# A two-helix minibinder on a LuxR-family regulator

The binder covered a mostly helical surface of a LuxR-family regulatory protein from Flavobacteriaceae, where a band of hydrophobic side chains ran between polar and charged ones. All structures and binding effects here are computational predictions that still await experimental testing.

Target: MHTLSKLLSDKELVYLSLTYQGVDKKAIAKKLRFKDNRTHRYIEKRIFDKLSVYNWHNAFRRAFYLQLLDRQDFLLIDIQKEASTISTEITEILNSTEIDDKEKELVIYLALLSFQIKIEYSYLFKEKE

Starting binder: MTKEELLEELLRFMAEFADEIREAFKKIRKDGPNSKEGHKQLEKMVDSGMKQIEARLERLEKA

Backbone model:
Amino acid sequence: MHTLSKLLSDKELVYLSLTYQGVDKKAIAKKLRFKDNRTHRYIEKRIFDKLSVYNWHNAFRRAFYLQLLDRQDFLLIDIQKEASTISTEITEILNSTEIDDKEKELVIYLALLSFQIKIEYSYLFKEKE
Amino acid sequence: MTKEELLEELLRFMAEFADEIREAFKKIRKDGPNSKEGHKQLEKMVDSGMKQIEARLERLEKA
């Protein structure tokens, strides 16, 4: 369950997280299935506009302040409980009659990618602690 | 197996699973938007994949 309003879309949140992790733009485009390199600029601009910032440094600082990125999510995540939560959410999306199949595909794919990031960073932060 | 090897295997499985889901949706679009058979197969695929992820996470935690 999210504790904050959805200021950023799921796609924007994943993009923000991958950028924070230092994932290069080519790898981000592959993970998010971009067909056009210009999509990077559009998503970046939307994130910057929504956060009222002009560079990634301030974007990350404001994202942490607004709890869009939360270091505790990486250090305190019960990964098994999160897996169950995501499984339930995906099932609800699949059974929805209000979302078409193209939107279902995008949302489910981004949910799995976001979960993959949480898993990777959970173990990275645990080892550093 | 080490935690690092188990983690890499899990992440690889998740990437493949995400691709399989995308391909399943492509098939549904080709067969028609209300394909009952396609959606049923997708539901089974998702259930199976999430259970495998949970099992792999359990192995990773025990390593």

Each variant carried mutations in the binder and was compared with the parent, the best design up to that point.

## 1. L42M + M50D

In the second helix, L42 lay against target L94, and M50 against target I86 and S87. The variant scored far below the parent, and no reliable complex emerged. A carboxylate beside an isoleucine probably paid heavily for shedding water, though L42M may have contributed.

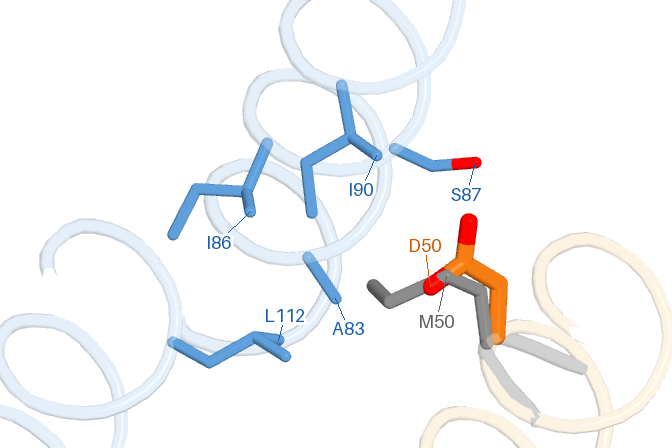
M50D, overlaid on the parent's pose near target I86, S87 and I90, with the old side chain gray, the new one orange and target residues blue. Throughout, dashed lines are the polar contacts of just the one model drawn; the discussion ignores those that don't recur across predictions.

## 2. F17K + E43L

F17, in the first helix, rested on target L112, while E43 only grazed target L94 and N95. By the model, this pair was far less likely to bind. Its placement was uncertain, and the likelier culprit was lysine, which brought a charge to a hydrophobic contact.

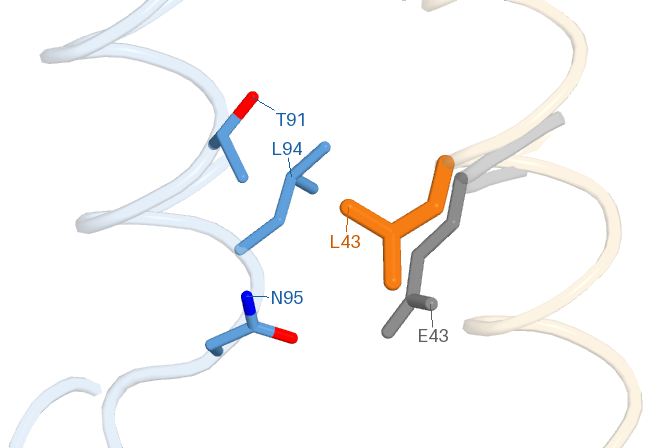
E43L beside target T91, L94 and N95.

## 3. L42H + E58Q

L42 packed against target L94, and E58 brushed target Q80. The score fell far below the parent's. Q58 remained just as peripheral, but H42 scarcely reached L94, suggesting that a polar ring replaced the leucine pairing poorly.

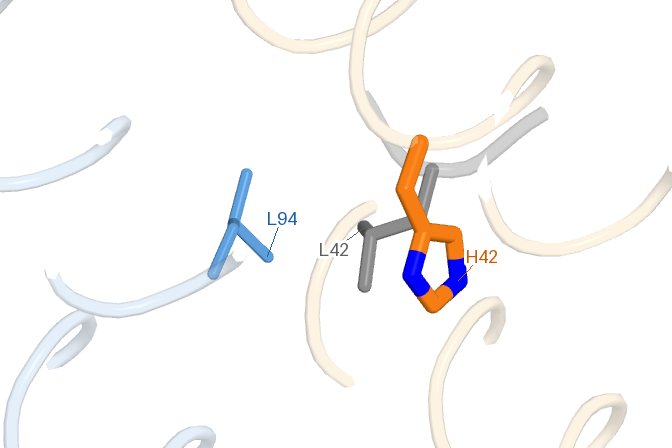
L42H next to target L94.

## 4. L10H + E43D

L10 met target I119, whereas E43 sat at the margin near target L94 and N95. The model judged the variant much less likely to bind and could not place it with confidence. Losing an aliphatic partner for I119 plausibly mattered more than shortening a marginal acid.

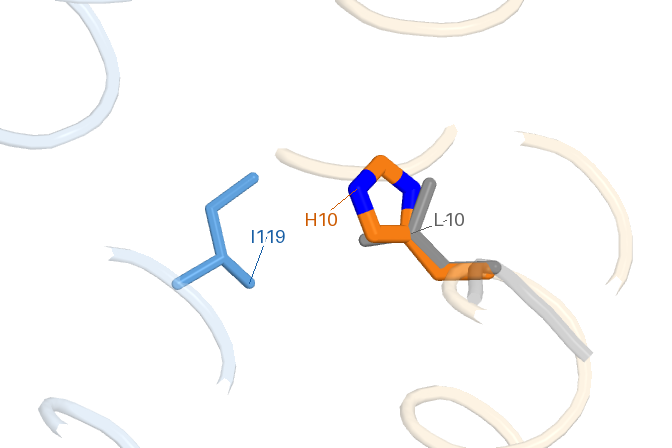
L10H next to target I119.

## 5. L11H + I53L

L11 lay across target Q116 and E120, with a backbone hydrogen bond to Q116, and I53 lightly touched target F115. Together the mutations scored far below the parent. H11 kept both neighbors and hydrogen-bonded to Q116, L53 settled against F115, and binder M14 lost target I119. These modest shifts did not explain so large a drop.

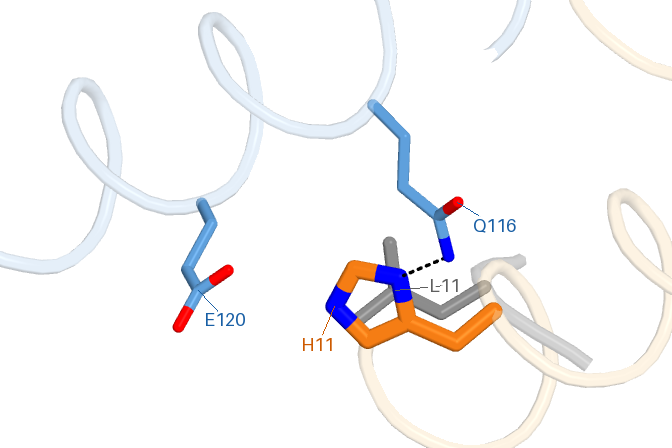
L11H with target Q116 and E120.

## 6. A18G + E54D

A18 nestled against target Y109, and E54 was linked to target Q80 by a backbone hydrogen bond. Binding became far less likely, by the model, with no dependable pose. Glycine removed a contacting methyl group, and both replacements favor helices less than the originals, so either could have been responsible.

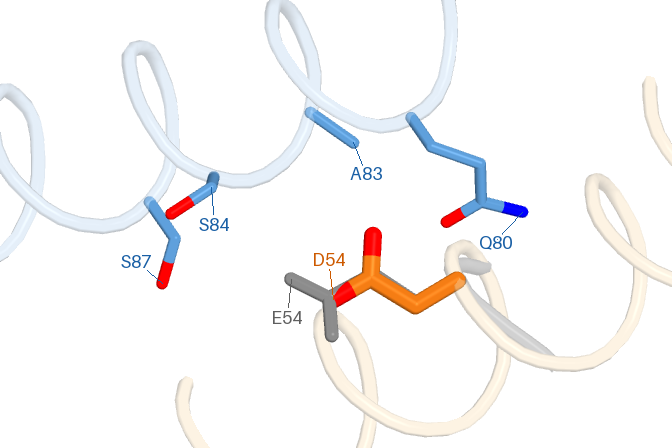
E54D, overlaid on the parent's pose near target Q80, A83, S84 and S87.

## 7. D19Y + L42W

D19 had no consistent partner, while L42 leaned on target L94. This variant scored far below the parent and lacked a convincing docked arrangement. Tryptophan may have been too bulky for the leucine's place, although the tyrosine's effect was not separated.

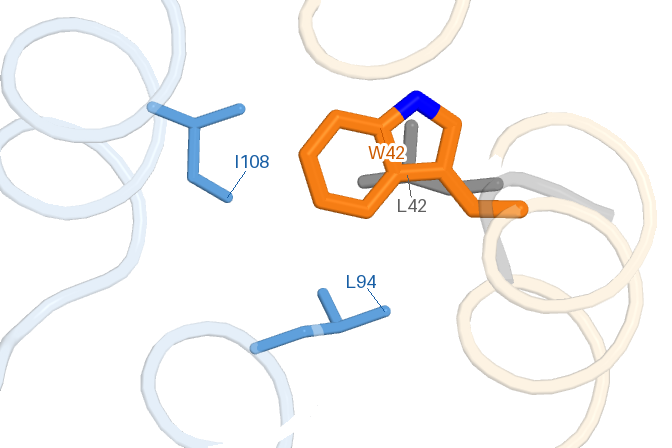
L42W near target L94 and I108.

## 8. R22H + R29H

On the first helix, R22 skimmed target R33 and E105, and R29 formed a salt bridge with E105. The variant scored about level with the parent, which was retained. H29 had no lasting contact, but H22 packed against E105 and hydrogen-bonded to it. One interaction may have compensated for the other.

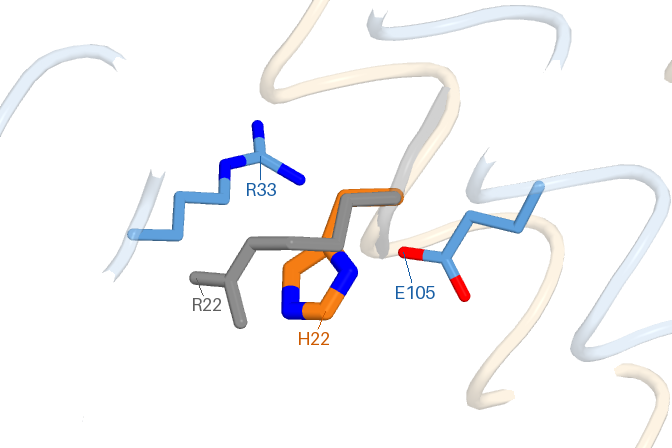
R22H with target R33 and E105.

## 9. F25Y + H39F

F25 fitted among target D101, K104, E105 and I108, and H39 touched and hydrogen-bonded to D101. The model rated the pair far less likely to bind, leaving its position unresolved. Phenylalanine could not supply H39's hydrogen bond, and tyrosine's hydroxyl may have crowded the site at 25.

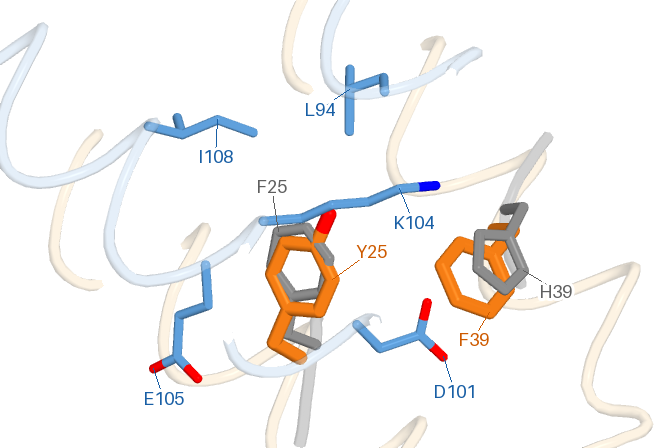
F25Y + H39F among target L94, D101, K104, E105 and I108.

## 10. F17V + E61D

F17 covered target L112, while E61, near the binder's end, barely reached target Y123 and K126. The result scored well below the parent, a large drop with no trustworthy pose. Valine, though hydrophobic, was probably too short to replace the ring; E61D altered only a fringe contact.

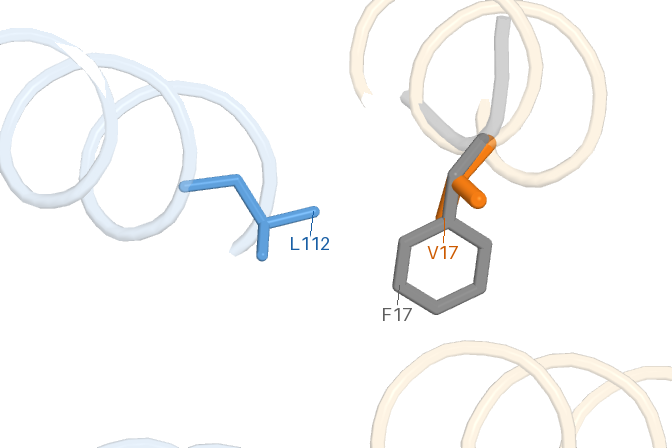
F17V, overlaid on the parent's pose beside target L112.

## 11. F25H + H39Y

These mutations again replaced F25, which lay against target I108 and three charged neighbors, and H39, the hydrogen-bond partner of target D101. Modelled binding was far less likely, and no clear pose was found. Aromatic rings alone seemed insufficient, with polarity at 25 or bulk at 39 the possible liability.

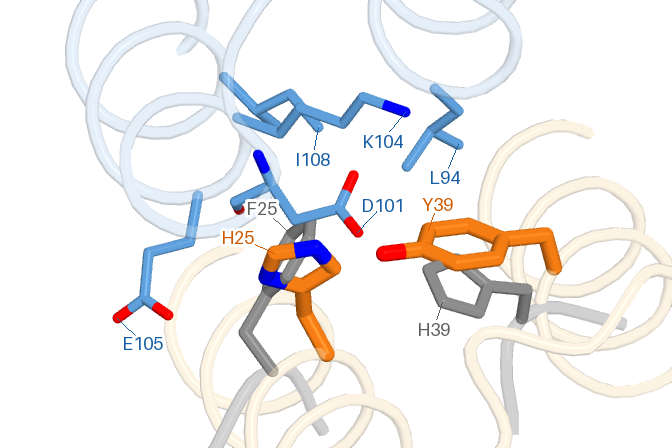
F25H + H39Y among target L94, D101, K104, E105 and I108.

## 12. A15V + M50G

A15 just touched target Q116, and M50 rested on target I86 and S87. The variant scored below the parent. V15 stayed marginal, and G50 only grazed S87. Binder E54 and L57 gained contacts with target S84 and Q80, respectively, while binder L11 lost target Q116 and binder A18 lost target Y109. Emptying position 50 may have let the binder shift.

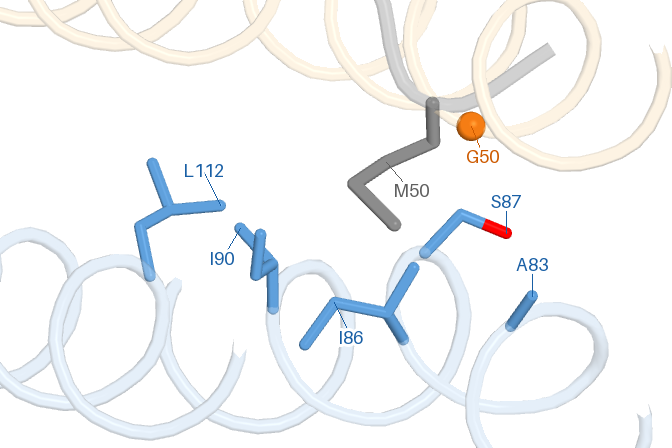
M50G near target I86, S87 and I90.

## 13. E54V + E61I

E54 had its backbone hydrogen bond to target Q80, and E61 hovered by target Y123 and K126. By the model, this combination was less likely to bind. I61 packed against target L76 and Q80, but V54 lost the hydrogen bond and hardly touched target A83. Valine perhaps offered too little surface in exchange, and both β-branched residues may have strained the helix.

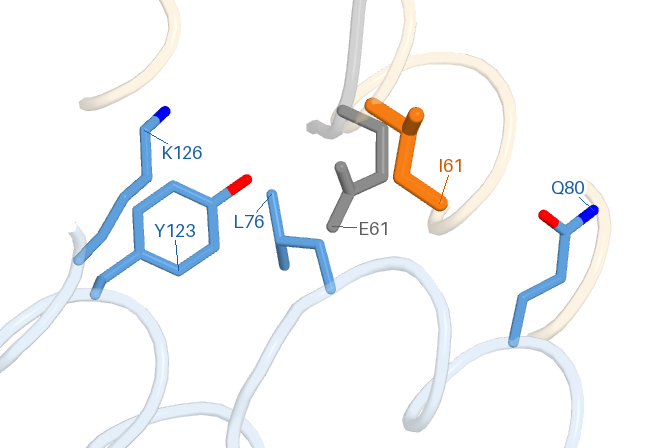
E61I with target L76, Q80, Y123 and K126.

## 14. R22L + M50F

R22 made only glancing contact with target R33 and E105, while M50 lay on target I86 and S87. The variant scored above the parent and replaced it. L22 packed against target E105 and Y109. F50 kept methionine's partners and added target I90, L112 and F115. The ring apparently filled a hydrophobic hollow that aspartate and glycine could not, although the gain belonged to the two mutations jointly.

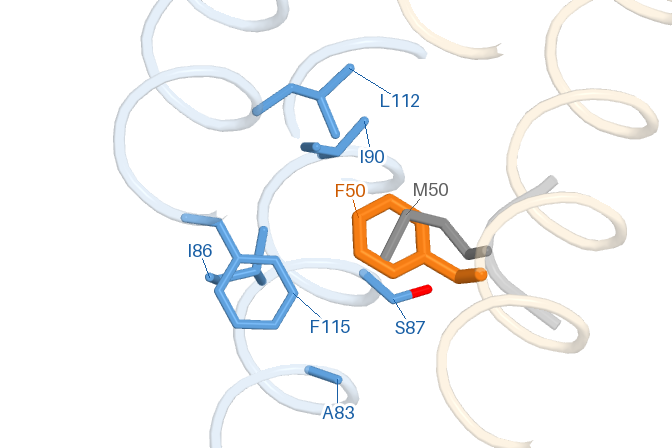
M50F among target I86, S87, I90, L112 and F115.

## 15. F25Y + R29E

In the new parent, F25 still occupied the site beside target I108, and R29 paired with target E105. These mutations scored far below that parent and yielded no reliable complex. E29 presumably set like charges against each other. Tyrosine at 25 had also accompanied an earlier large drop, so it too remained suspect.

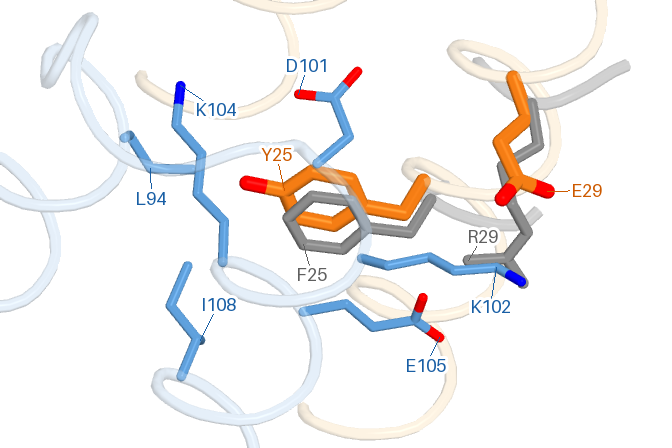
F25Y + R29E near target D101, K104, E105 and I108.

## 16. A15D + E54F

A15 sat at the edge of target Q116, and E54 had its backbone link to target Q80. The model found this variant more likely to bind, and both mutations were kept. D15 hydrogen-bonded to Q116, while F54 gave up the Q80 bond and packed against target A83 and S84. Binder V46 lost target I90, and binder F50 lost target F115. The new polar contact and the broad ring, lying over small side chains, plausibly outweighed those losses.

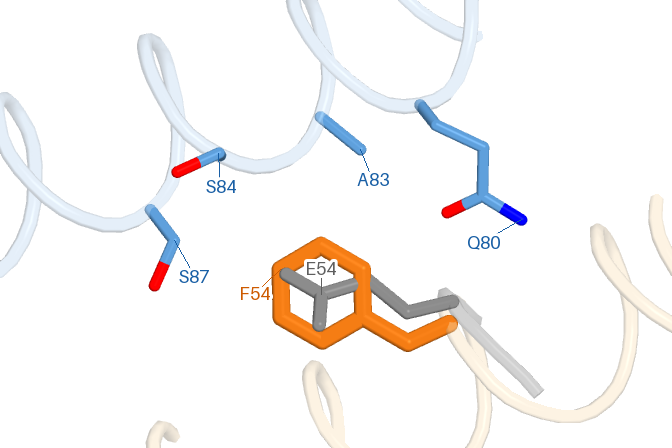
E54F beside target Q80, A83, S84 and S87.

## The resulting complex

The best design was variant 16, carrying A15D + R22L + M50F + E54F. It scored above the starting binder, with a confidently predicted interface in which binder D19 also formed a salt bridge with target R33.

Final binder: MTKEELLEELLRFMDEFADEILEAFKKIRKDGPNSKEGHKQLEKMVDSGFKQIFARLERLEKA

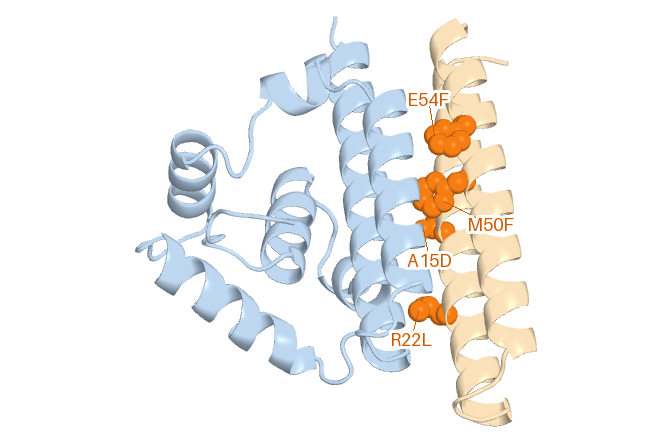
The whole final complex, with the target pale blue, the binder pale orange and side chains that differ from the start as orange spheres.

## What this target wants

The predictions favored a continuous hydrophobic face. On the binder's first helix, L7, L10, L11 and M14 covered the target from F115 to Y123, while F17, A18, I21, L22 and F25 covered I108, Y109, L112 and their neighbors. On the second, L42 and V46 met target L94, and L57 and L60 met target I79 and Y123. Phenylalanine suited binder position 50, by target I86 and I90, and position 54, over target A83 and S84.

At the rim, the model favored complementary polar groups: binder D15 for target Q116, D19 for target R33, H39 for target D101, and R29, or perhaps H22, for target E105.

Because mutations came in pairs, individual effects remained inferences. The predictions nevertheless argued against charged or polar residues at binder positions 10, 11, 17, 42 and 50, smaller side chains at 17, 18 and 50, replacing L42, F25 or H39 even with similar residues, and an acid facing target E105.